Minibinder variants against DNA-binding protein HU

The starting design was a helical minibinder of 85 residues that laid its third and fourth helices against DNA-binding protein HU from Eubacteriales. All structures and outcomes here were computed, and none was tested experimentally.

Target sequence: MTRSQLITKVANDTGMTSGEVEKVMDCIFGTIGDVLKGGDKVTIAGFGRFEMRERQTKNFTNPKTKVTSKLEPTAIPGFKASGRLKEKVAQ

Starting design: SRRLRKALRAVQELLDAGTFSDKDQAEVERAVNETGFGRLQELWGAAKTLIRHAKENGSPAAHELAMIILSVMISLLRHLIKMHQ

Predicted starting complex, target first:
Amino acid sequence: MTRSQLITKVANDTGMTSGEVEKVMDCIFGTIGDVLKGGDKVTIAGFGRFEMRERQTKNFTNPKTKVTSKLEPTAIPGFKASGRLKEKVAQ
Amino acid sequence: SRRLRKALRAVQELLDAGTFSDKDQAEVERAVNETGFGRLQELWGAAKTLIRHAKENGSPAAHELAMIILSVMISLLRHLIKMHQ
Repeated sequence: MTRSQLITKVANDTGMTSGEVEKVMDCIFGTIGDVLKGGDKVTIAGFGRFEMRERQTKNFTNPKTKVTSKLEPTAIPGFKASGRLKEKVAQ
Repeated sequence: SRRLRKALRAVQELLDAGTFSDKDQAEVERAVNETGFGRLQELWGAAKTLIRHAKENGSPAAHELAMIILSVMISLLRHLIKMHQ
């Protein structure tokens, strides 16, 4: 399902225009991005939580010096599904 | 911060009630406008549109999406309150 197909489905299901759906969708995801950038979480009841997660670190060995150094972990956006969403998609 | 907490309470009550009464909507409208945060006002405008479709058309999809937007508003409000302590 493409972004355009999703917009059309939501417009049909809600009675909104596609333009209204696109604006709402951009506002929601833009806000999620802003809150995550600020170091906080977005919780959507019955769906899940958007949050920053730490990636696992890696080691790097410089081929010239043979010195091993630890690459610093980075934070990436993640999602944790609620129990209700897990149940919905299981059956 | 007092205005942000007022807005948080109003949105939380509208979400928890789930009936979208005119009284609860009016309280959210007033509280959100008093915050002066444009992103919050945009989210509320979107929620009002969906609530209208949910009530007038009986659309379960519009109702669910309204609930999602209200949840996003709560997360933003909690974030803003943390930033302004």

At one end of the interface, binder His53, Ser59, Ala61 and Ala62 met target Asp13 through Met16. In the middle, nonpolar side chains covered target Val24, Cys27, Ile28 and Thr31, while binder Arg39 paired with target Asp34. The fourth helix ran along the target strand at Val42 through Ile44 and reached the loop at Asp40. Each round mutated the incumbent, the best binder so far.

Round 1 changed arginine 39 to asparagine, histidine 53 to leucine, alanine 62 to threonine and serine 71 to asparagine. The predicted interaction was far weaker than the incumbent's. No reliable pose emerged, leaving the cause open, though asparagine could not have kept the salt bridge to target Asp34.

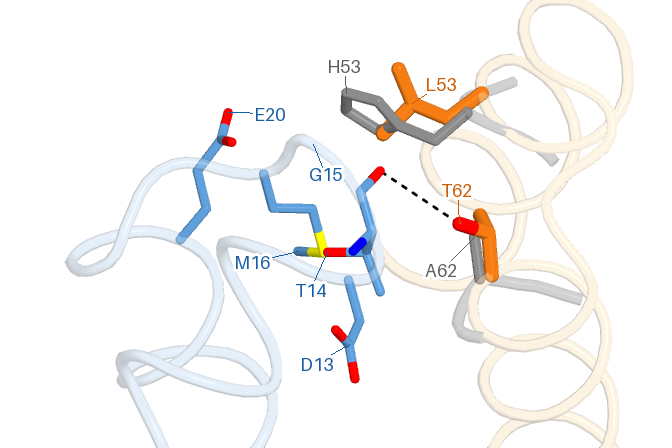
Histidine 53 to leucine and alanine 62 to threonine near target Thr14 and Met16, with old side chains gray, new ones orange and target residues blue. Only one of the repeated predictions is pictured each time, with dashes for its possible hydrogen bonds; a bond that most other predictions lack is treated as absent in the text.

Round 2 changed alanine 61 to glutamate and alanine 62 to glutamine. The variant lost predicted affinity. Binder Gln62 hydrogen-bonded to the backbone of target Thr14, but binder His53 lost its hold there. Binder Glu61 gave up alanine's contact with target Asp13, possibly through charge repulsion.

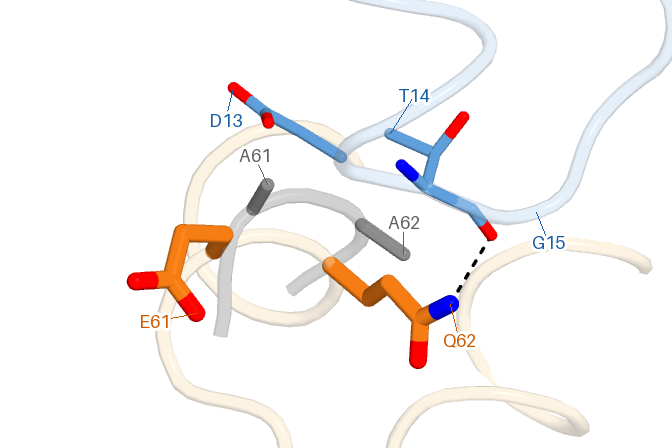
Alanine 61 to glutamate and alanine 62 to glutamine near target Asp13, Thr14 and Gly15.

In round 3, with arginine 39 to leucine and serine 59 to glutamine, the design was predicted to bind far more loosely. It could not be placed with confidence. Both original side chains had made hydrogen bonds, arginine to target Cys27 and Thr31 and serine to the backbone of target Asp13, so either mutation could have mattered.

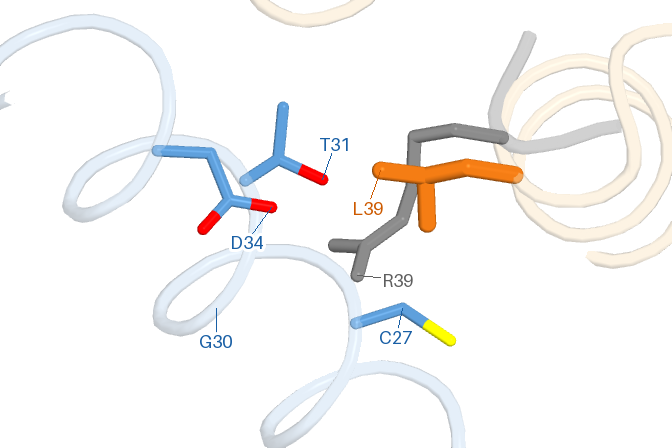
Arginine 39 to leucine near target Cys27, Thr31 and Asp34.

Round 4 changed alanine 61 to threonine and serine 71 to lysine. The modelled interaction lost strength. Binder Thr61 added contact with target Thr14, while binder Lys71 traded packing against target Ile44 for a backbone hydrogen bond at Ala45. Elsewhere, binder Arg39 lost its bond to target Thr31, which may have contributed.

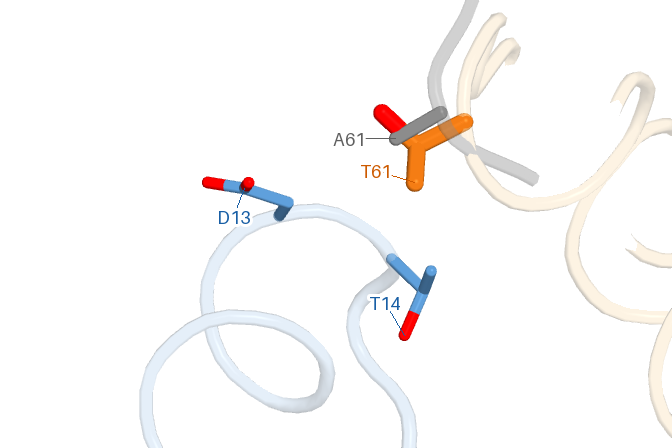
Alanine 61 to threonine near target Asp13 and Thr14.

Round 5 changed arginine 39, asparagine 57 and alanine 61 to histidine, and histidine 79 to valine. Predicted affinity fell sharply, and no dependable pose remained. Removing the side chains that had bonded to target Asp34 and Asp40 was a plausible cause.

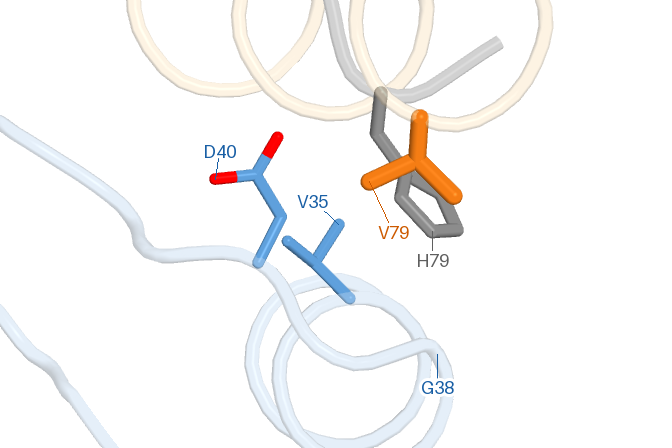
Histidine 79 to valine near target Val35, Gly38 and Asp40.

In round 6, with serine 59 to glutamate and serine 75 to threonine, predicted binding was much looser. The serines had hydrogen-bonded to the target backbone at Asp13 and Thr43, close approaches that may suit a small side chain. The variant's placement was too uncertain to show what replaced those bonds.

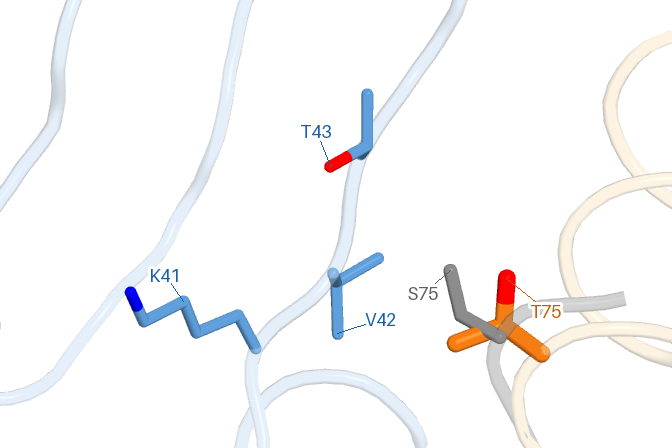
Serine 75 to threonine near target Lys41, Val42 and Thr43.

Round 7 changed alanine 46 to phenylalanine and leucine 76 to tyrosine. The predicted interaction gained greatly in strength, and both mutations were carried forward. Where alanine had reached only target Val24, binder Phe46 spread across target Lys23, Val24 and Cys27. Binder Tyr76 kept leucine's contact with target Thr31 and added Val35. The rings probably buried more of the target helix, though their separate shares were unknown.

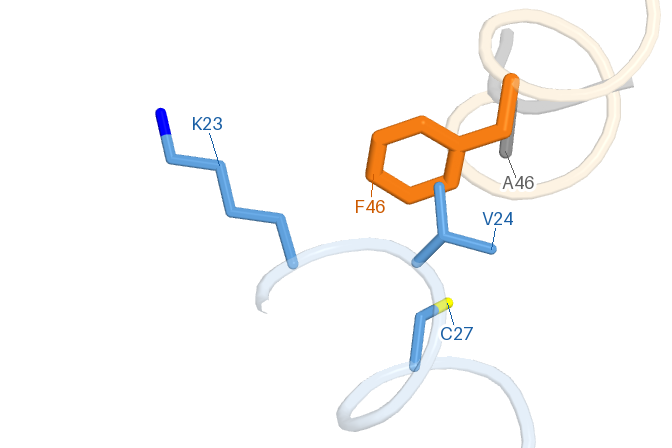
Alanine 46 to phenylalanine near target Lys23, Val24 and Cys27.

Round 8 changed isoleucine 69 to phenylalanine and histidine 79 to glutamate. The binder lost computed affinity. Its Phe69 added contact with target Cys27, but its Glu79 put a negative charge beside target Asp40, where histidine had made a hydrogen bond. That repulsion likely hurt, as may the loss of binder Arg39's salt bridge.

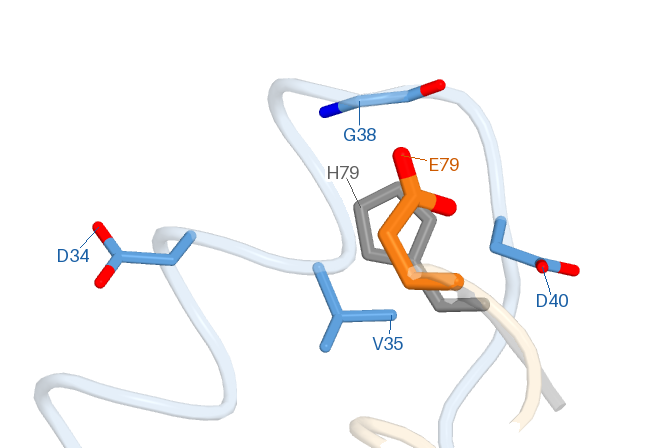
Histidine 79 to glutamate near target Val35, Gly38 and Asp40.

In round 9, with leucine 50 to proline and isoleucine 69 to methionine, the design was predicted to bind about as tightly as the incumbent, which stayed. Binder Pro50 held target Met16 but lost Thr14, while binder Met69 touched target Val24 as well as Ile28. Proline usually strains a helix, but any cost here was apparently small or offset.

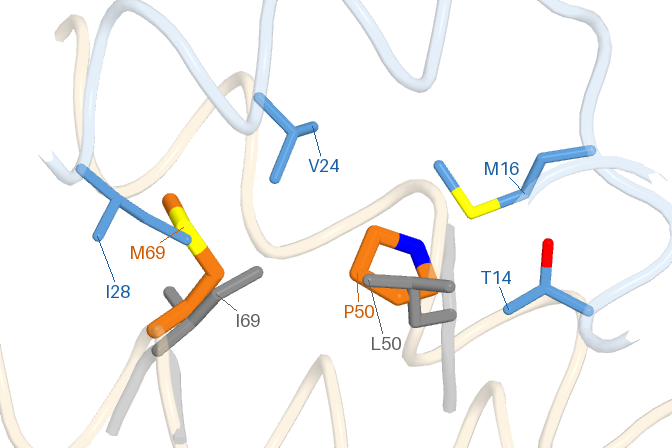
Leucine 50 to proline and isoleucine 69 to methionine near target Thr14, Met16, Val24 and Ile28.

Round 10 changed alanine 61 to threonine and serine 75 to valine. The modelled interaction weakened greatly. Binder Thr61 kept alanine's neighbours. Binder Val75 gained contact with target Val35 but had no hydroxyl to bond to the backbone of target Thr43, making it the likelier cause.

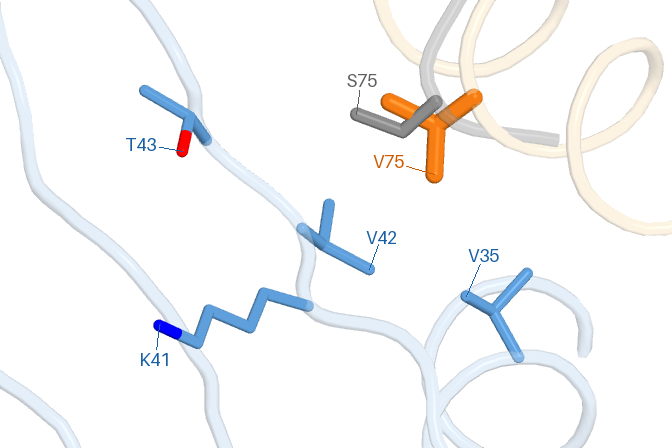
Serine 75 to valine near target Val35, Val42 and Thr43.

Round 11 changed asparagine 57 to arginine and lysine 82 to arginine. The variant gained predicted affinity and became the incumbent. Asparagine had made no lasting contact, whereas binder Arg57 lay against target Gly15 and bonded to its backbone. Binder Arg82 kept the salt bridge to target Asp40, packed against it and bonded to the backbone of target Gly38. Arginine's reach and broad hydrogen-bonding group seemed to suit these loops.

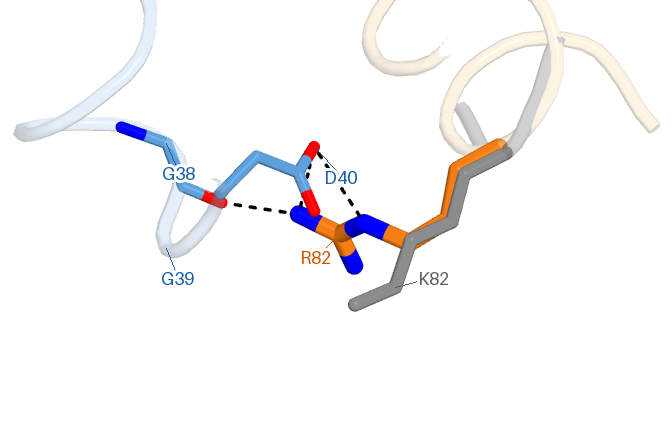
Lysine 82 to arginine near target Gly38, Gly39 and Asp40.

In round 12, with histidine 53 to tyrosine and histidine 79 to arginine, the design was predicted to bind more loosely. Binder Tyr53 stayed against target Gly15 and Met16 but lost the backbone bond at Thr14. Binder Arg79 formed a seemingly favorable salt bridge with target Asp40, so the contacts gave no clear explanation.

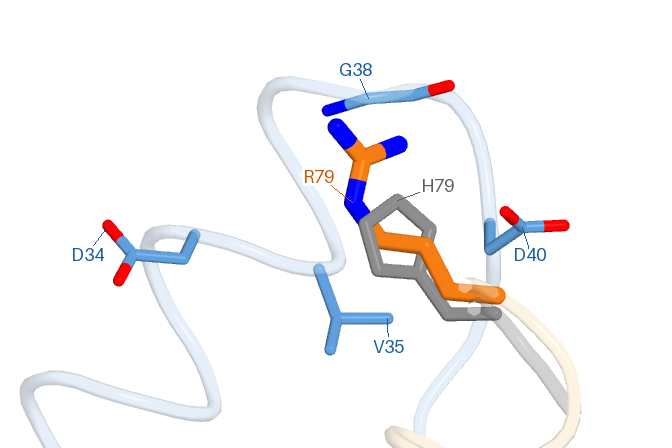
Histidine 79 to arginine near target Val35, Gly38 and Asp40.

Round 13 changed isoleucine 68 to valine and serine 75 to threonine. The computed interaction lost much of its strength. Binder Val68 still rested on target Ile44, but binder Thr75 lost the bond to target Thr43 despite having a hydroxyl. Threonine, like valine, branches close to the backbone, which may have prevented the fit that serine allowed.

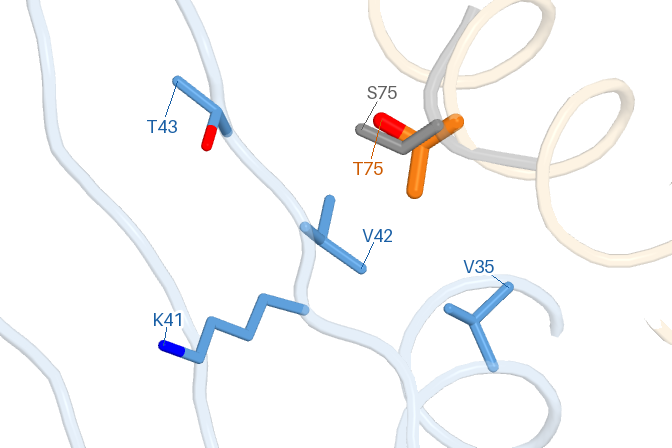
Serine 75 to threonine near target Val35, Val42 and Thr43.

Round 14 changed arginine 39 to aspartate, glutamate 42 to tyrosine, phenylalanine 46 to aspartate and arginine 82 to valine. Predicted affinity dropped steeply, with no trustworthy pose. The set removed the positive partners of target Asp34 and Asp40 and the ring over target Val24, so no single cause could be assigned.

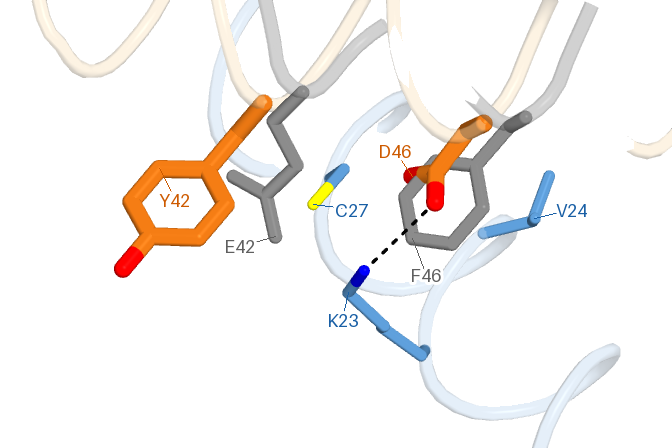
Phenylalanine 46 to aspartate and glutamate 42 to tyrosine near target Lys23, Val24 and Cys27.

In round 15, with leucine 50 to tyrosine and arginine 82 to lysine, modelled binding was looser. Binder Tyr50 added contact with target Val24, while binder Lys82 kept only the salt bridge to target Asp40. Losing arginine's extra grip on that loop may explain the result, though tyrosine's bulk could also have counted.

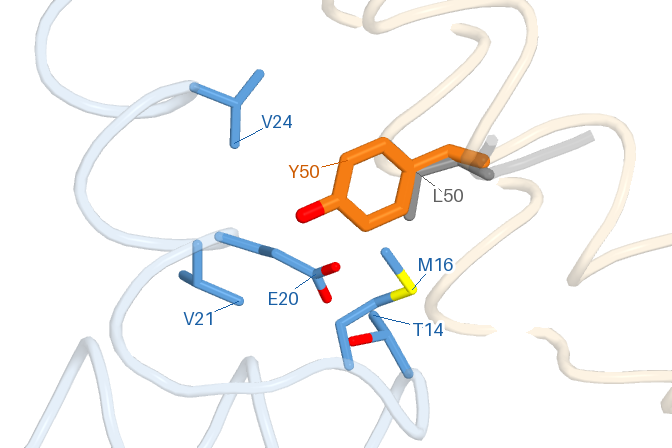
Leucine 50 to tyrosine near target Thr14, Met16 and Val24.

Round 16 changed arginine 30 to lysine, glutamine 41 to lysine, isoleucine 69 to valine and serine 71 to aspartate. The predicted interaction kept roughly the incumbent's strength, and the mutations were not retained. Binder positions 30 and 41 had no persistent target contact before or after, and its Val69 still met target Ile28. Binder Asp71 packed against target Ile44 and bonded to the Ala45 backbone, with no net benefit evident.

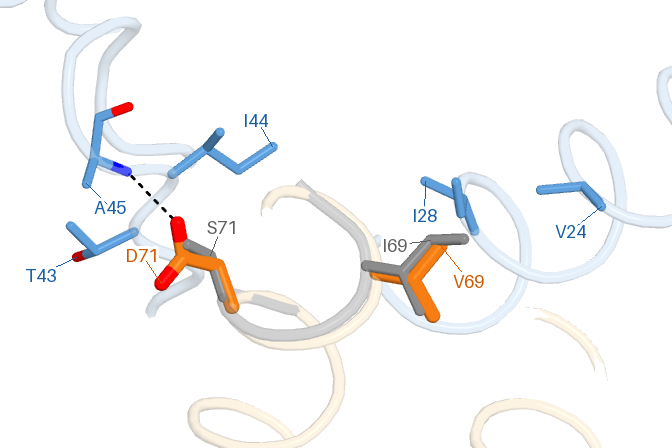
Serine 71 to aspartate and isoleucine 69 to valine near target Ile28, Ile44 and Ala45.

Round 17 changed phenylalanine 46 to glutamate and tyrosine 76 to leucine. The variant lost predicted affinity. Both new side chains touched the same target residues as before, although binder His53 lost its bond to target Thr14. Replacing the rings probably gave poorer cover, and glutamate brought a charge against nonpolar target Val24.

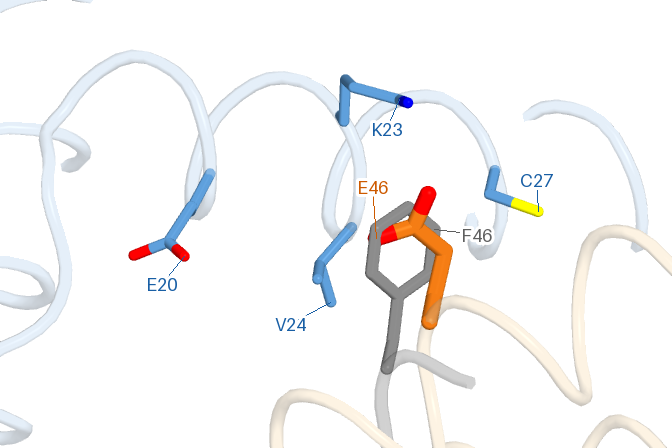
Phenylalanine 46 to glutamate near target Glu20, Lys23, Val24 and Cys27.

In round 18, with leucine 43 to histidine and leucine 65 to isoleucine, the design was predicted to bind far more loosely. Binder His43 kept contact with target Cys27 and added a hydrogen bond to Thr31, while binder position 65 only grazed the target either way. The contacts did not explain the loss, though burying a polar ring may have been costly.

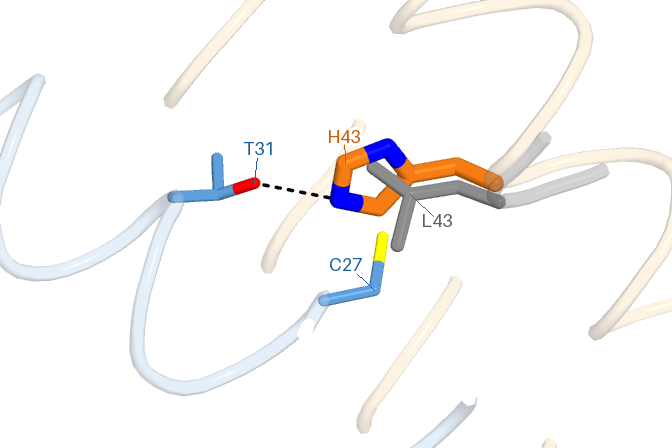
Leucine 43 to histidine near target Cys27 and Thr31.

Round 19 changed leucine 15 to histidine, phenylalanine 46 to histidine, leucine 50 to alanine and histidine 53 to glutamine. The predicted interaction gained strength, and the variant became the incumbent. Binder His46 covered the same residues as phenylalanine, while its His15, Ala50 and Gln53 only brushed the target. Binder Thr49 and Leu65 now reached target Met16, and binder Ile69 reached target Val24. Less bulk may have let these neighbours settle closer, but no mutation's effect was isolated.

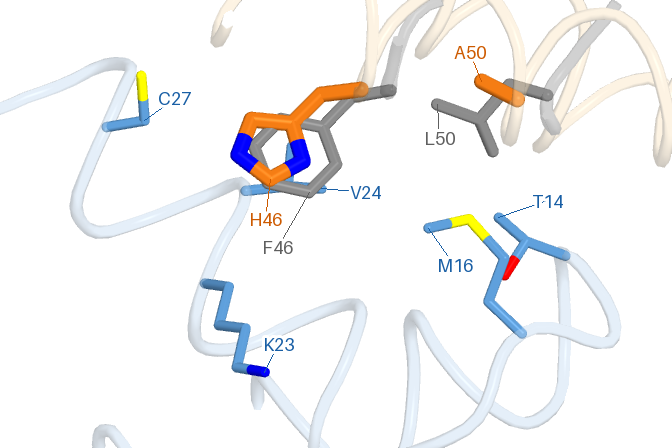
Phenylalanine 46 to histidine and leucine 50 to alanine near target Met16, Lys23, Val24 and Cys27.

The round 19 variant was the best overall, with a confidently modelled interface and far stronger predicted binding than the start. It differed from the start by His15, His46, Ala50, Gln53, Arg57, Tyr76 and Arg82.

Final design: SRRLRKALRAVQELHDAGTFSDKDQAEVERAVNETGFGRLQELWGHAKTAIRQAKERGSPAAHELAMIILSVMISYLRHLIRMHQ

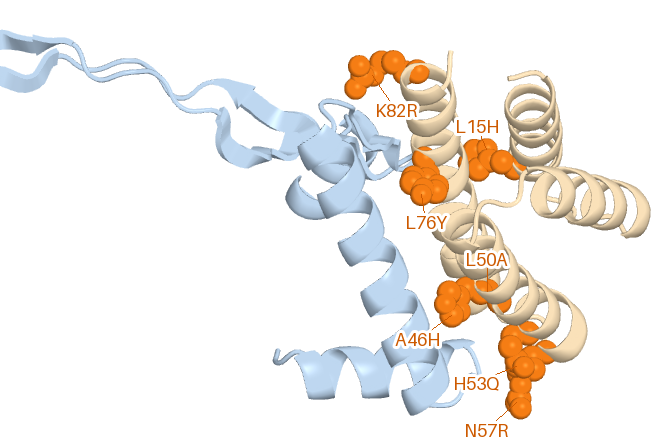
The final complex, with the target pale blue, the binder pale orange and side chains that differ from the start as orange spheres.

The predictions favored a binder that covered the target helix from Lys23 to Val35, with rings at binder positions 46 (phenylalanine or histidine) and 76 (tyrosine), backed by nonpolar side chains at 43, 65 and 69. Around that centre they favored polar partners: binder Arg39 for target Asp34, binder His79 and Arg82 for target Asp40, binder Arg57 beside target Gly15, and small serines at binder 59 and 75 for the target backbone at Asp13 and Thr43. Binder position 69 tolerated methionine or valine, and 50 and 53 did not need close contact.

The predictions disfavored threonine or valine at binder 75, replacement of its Arg39, histidine at 43, and acidic residues at 46, 61 or 79, facing the target's nonpolar patch or its aspartates. Because every round combined mutations, each preference remained an inference, best supported where it recurred, as at binder positions 39 and 75.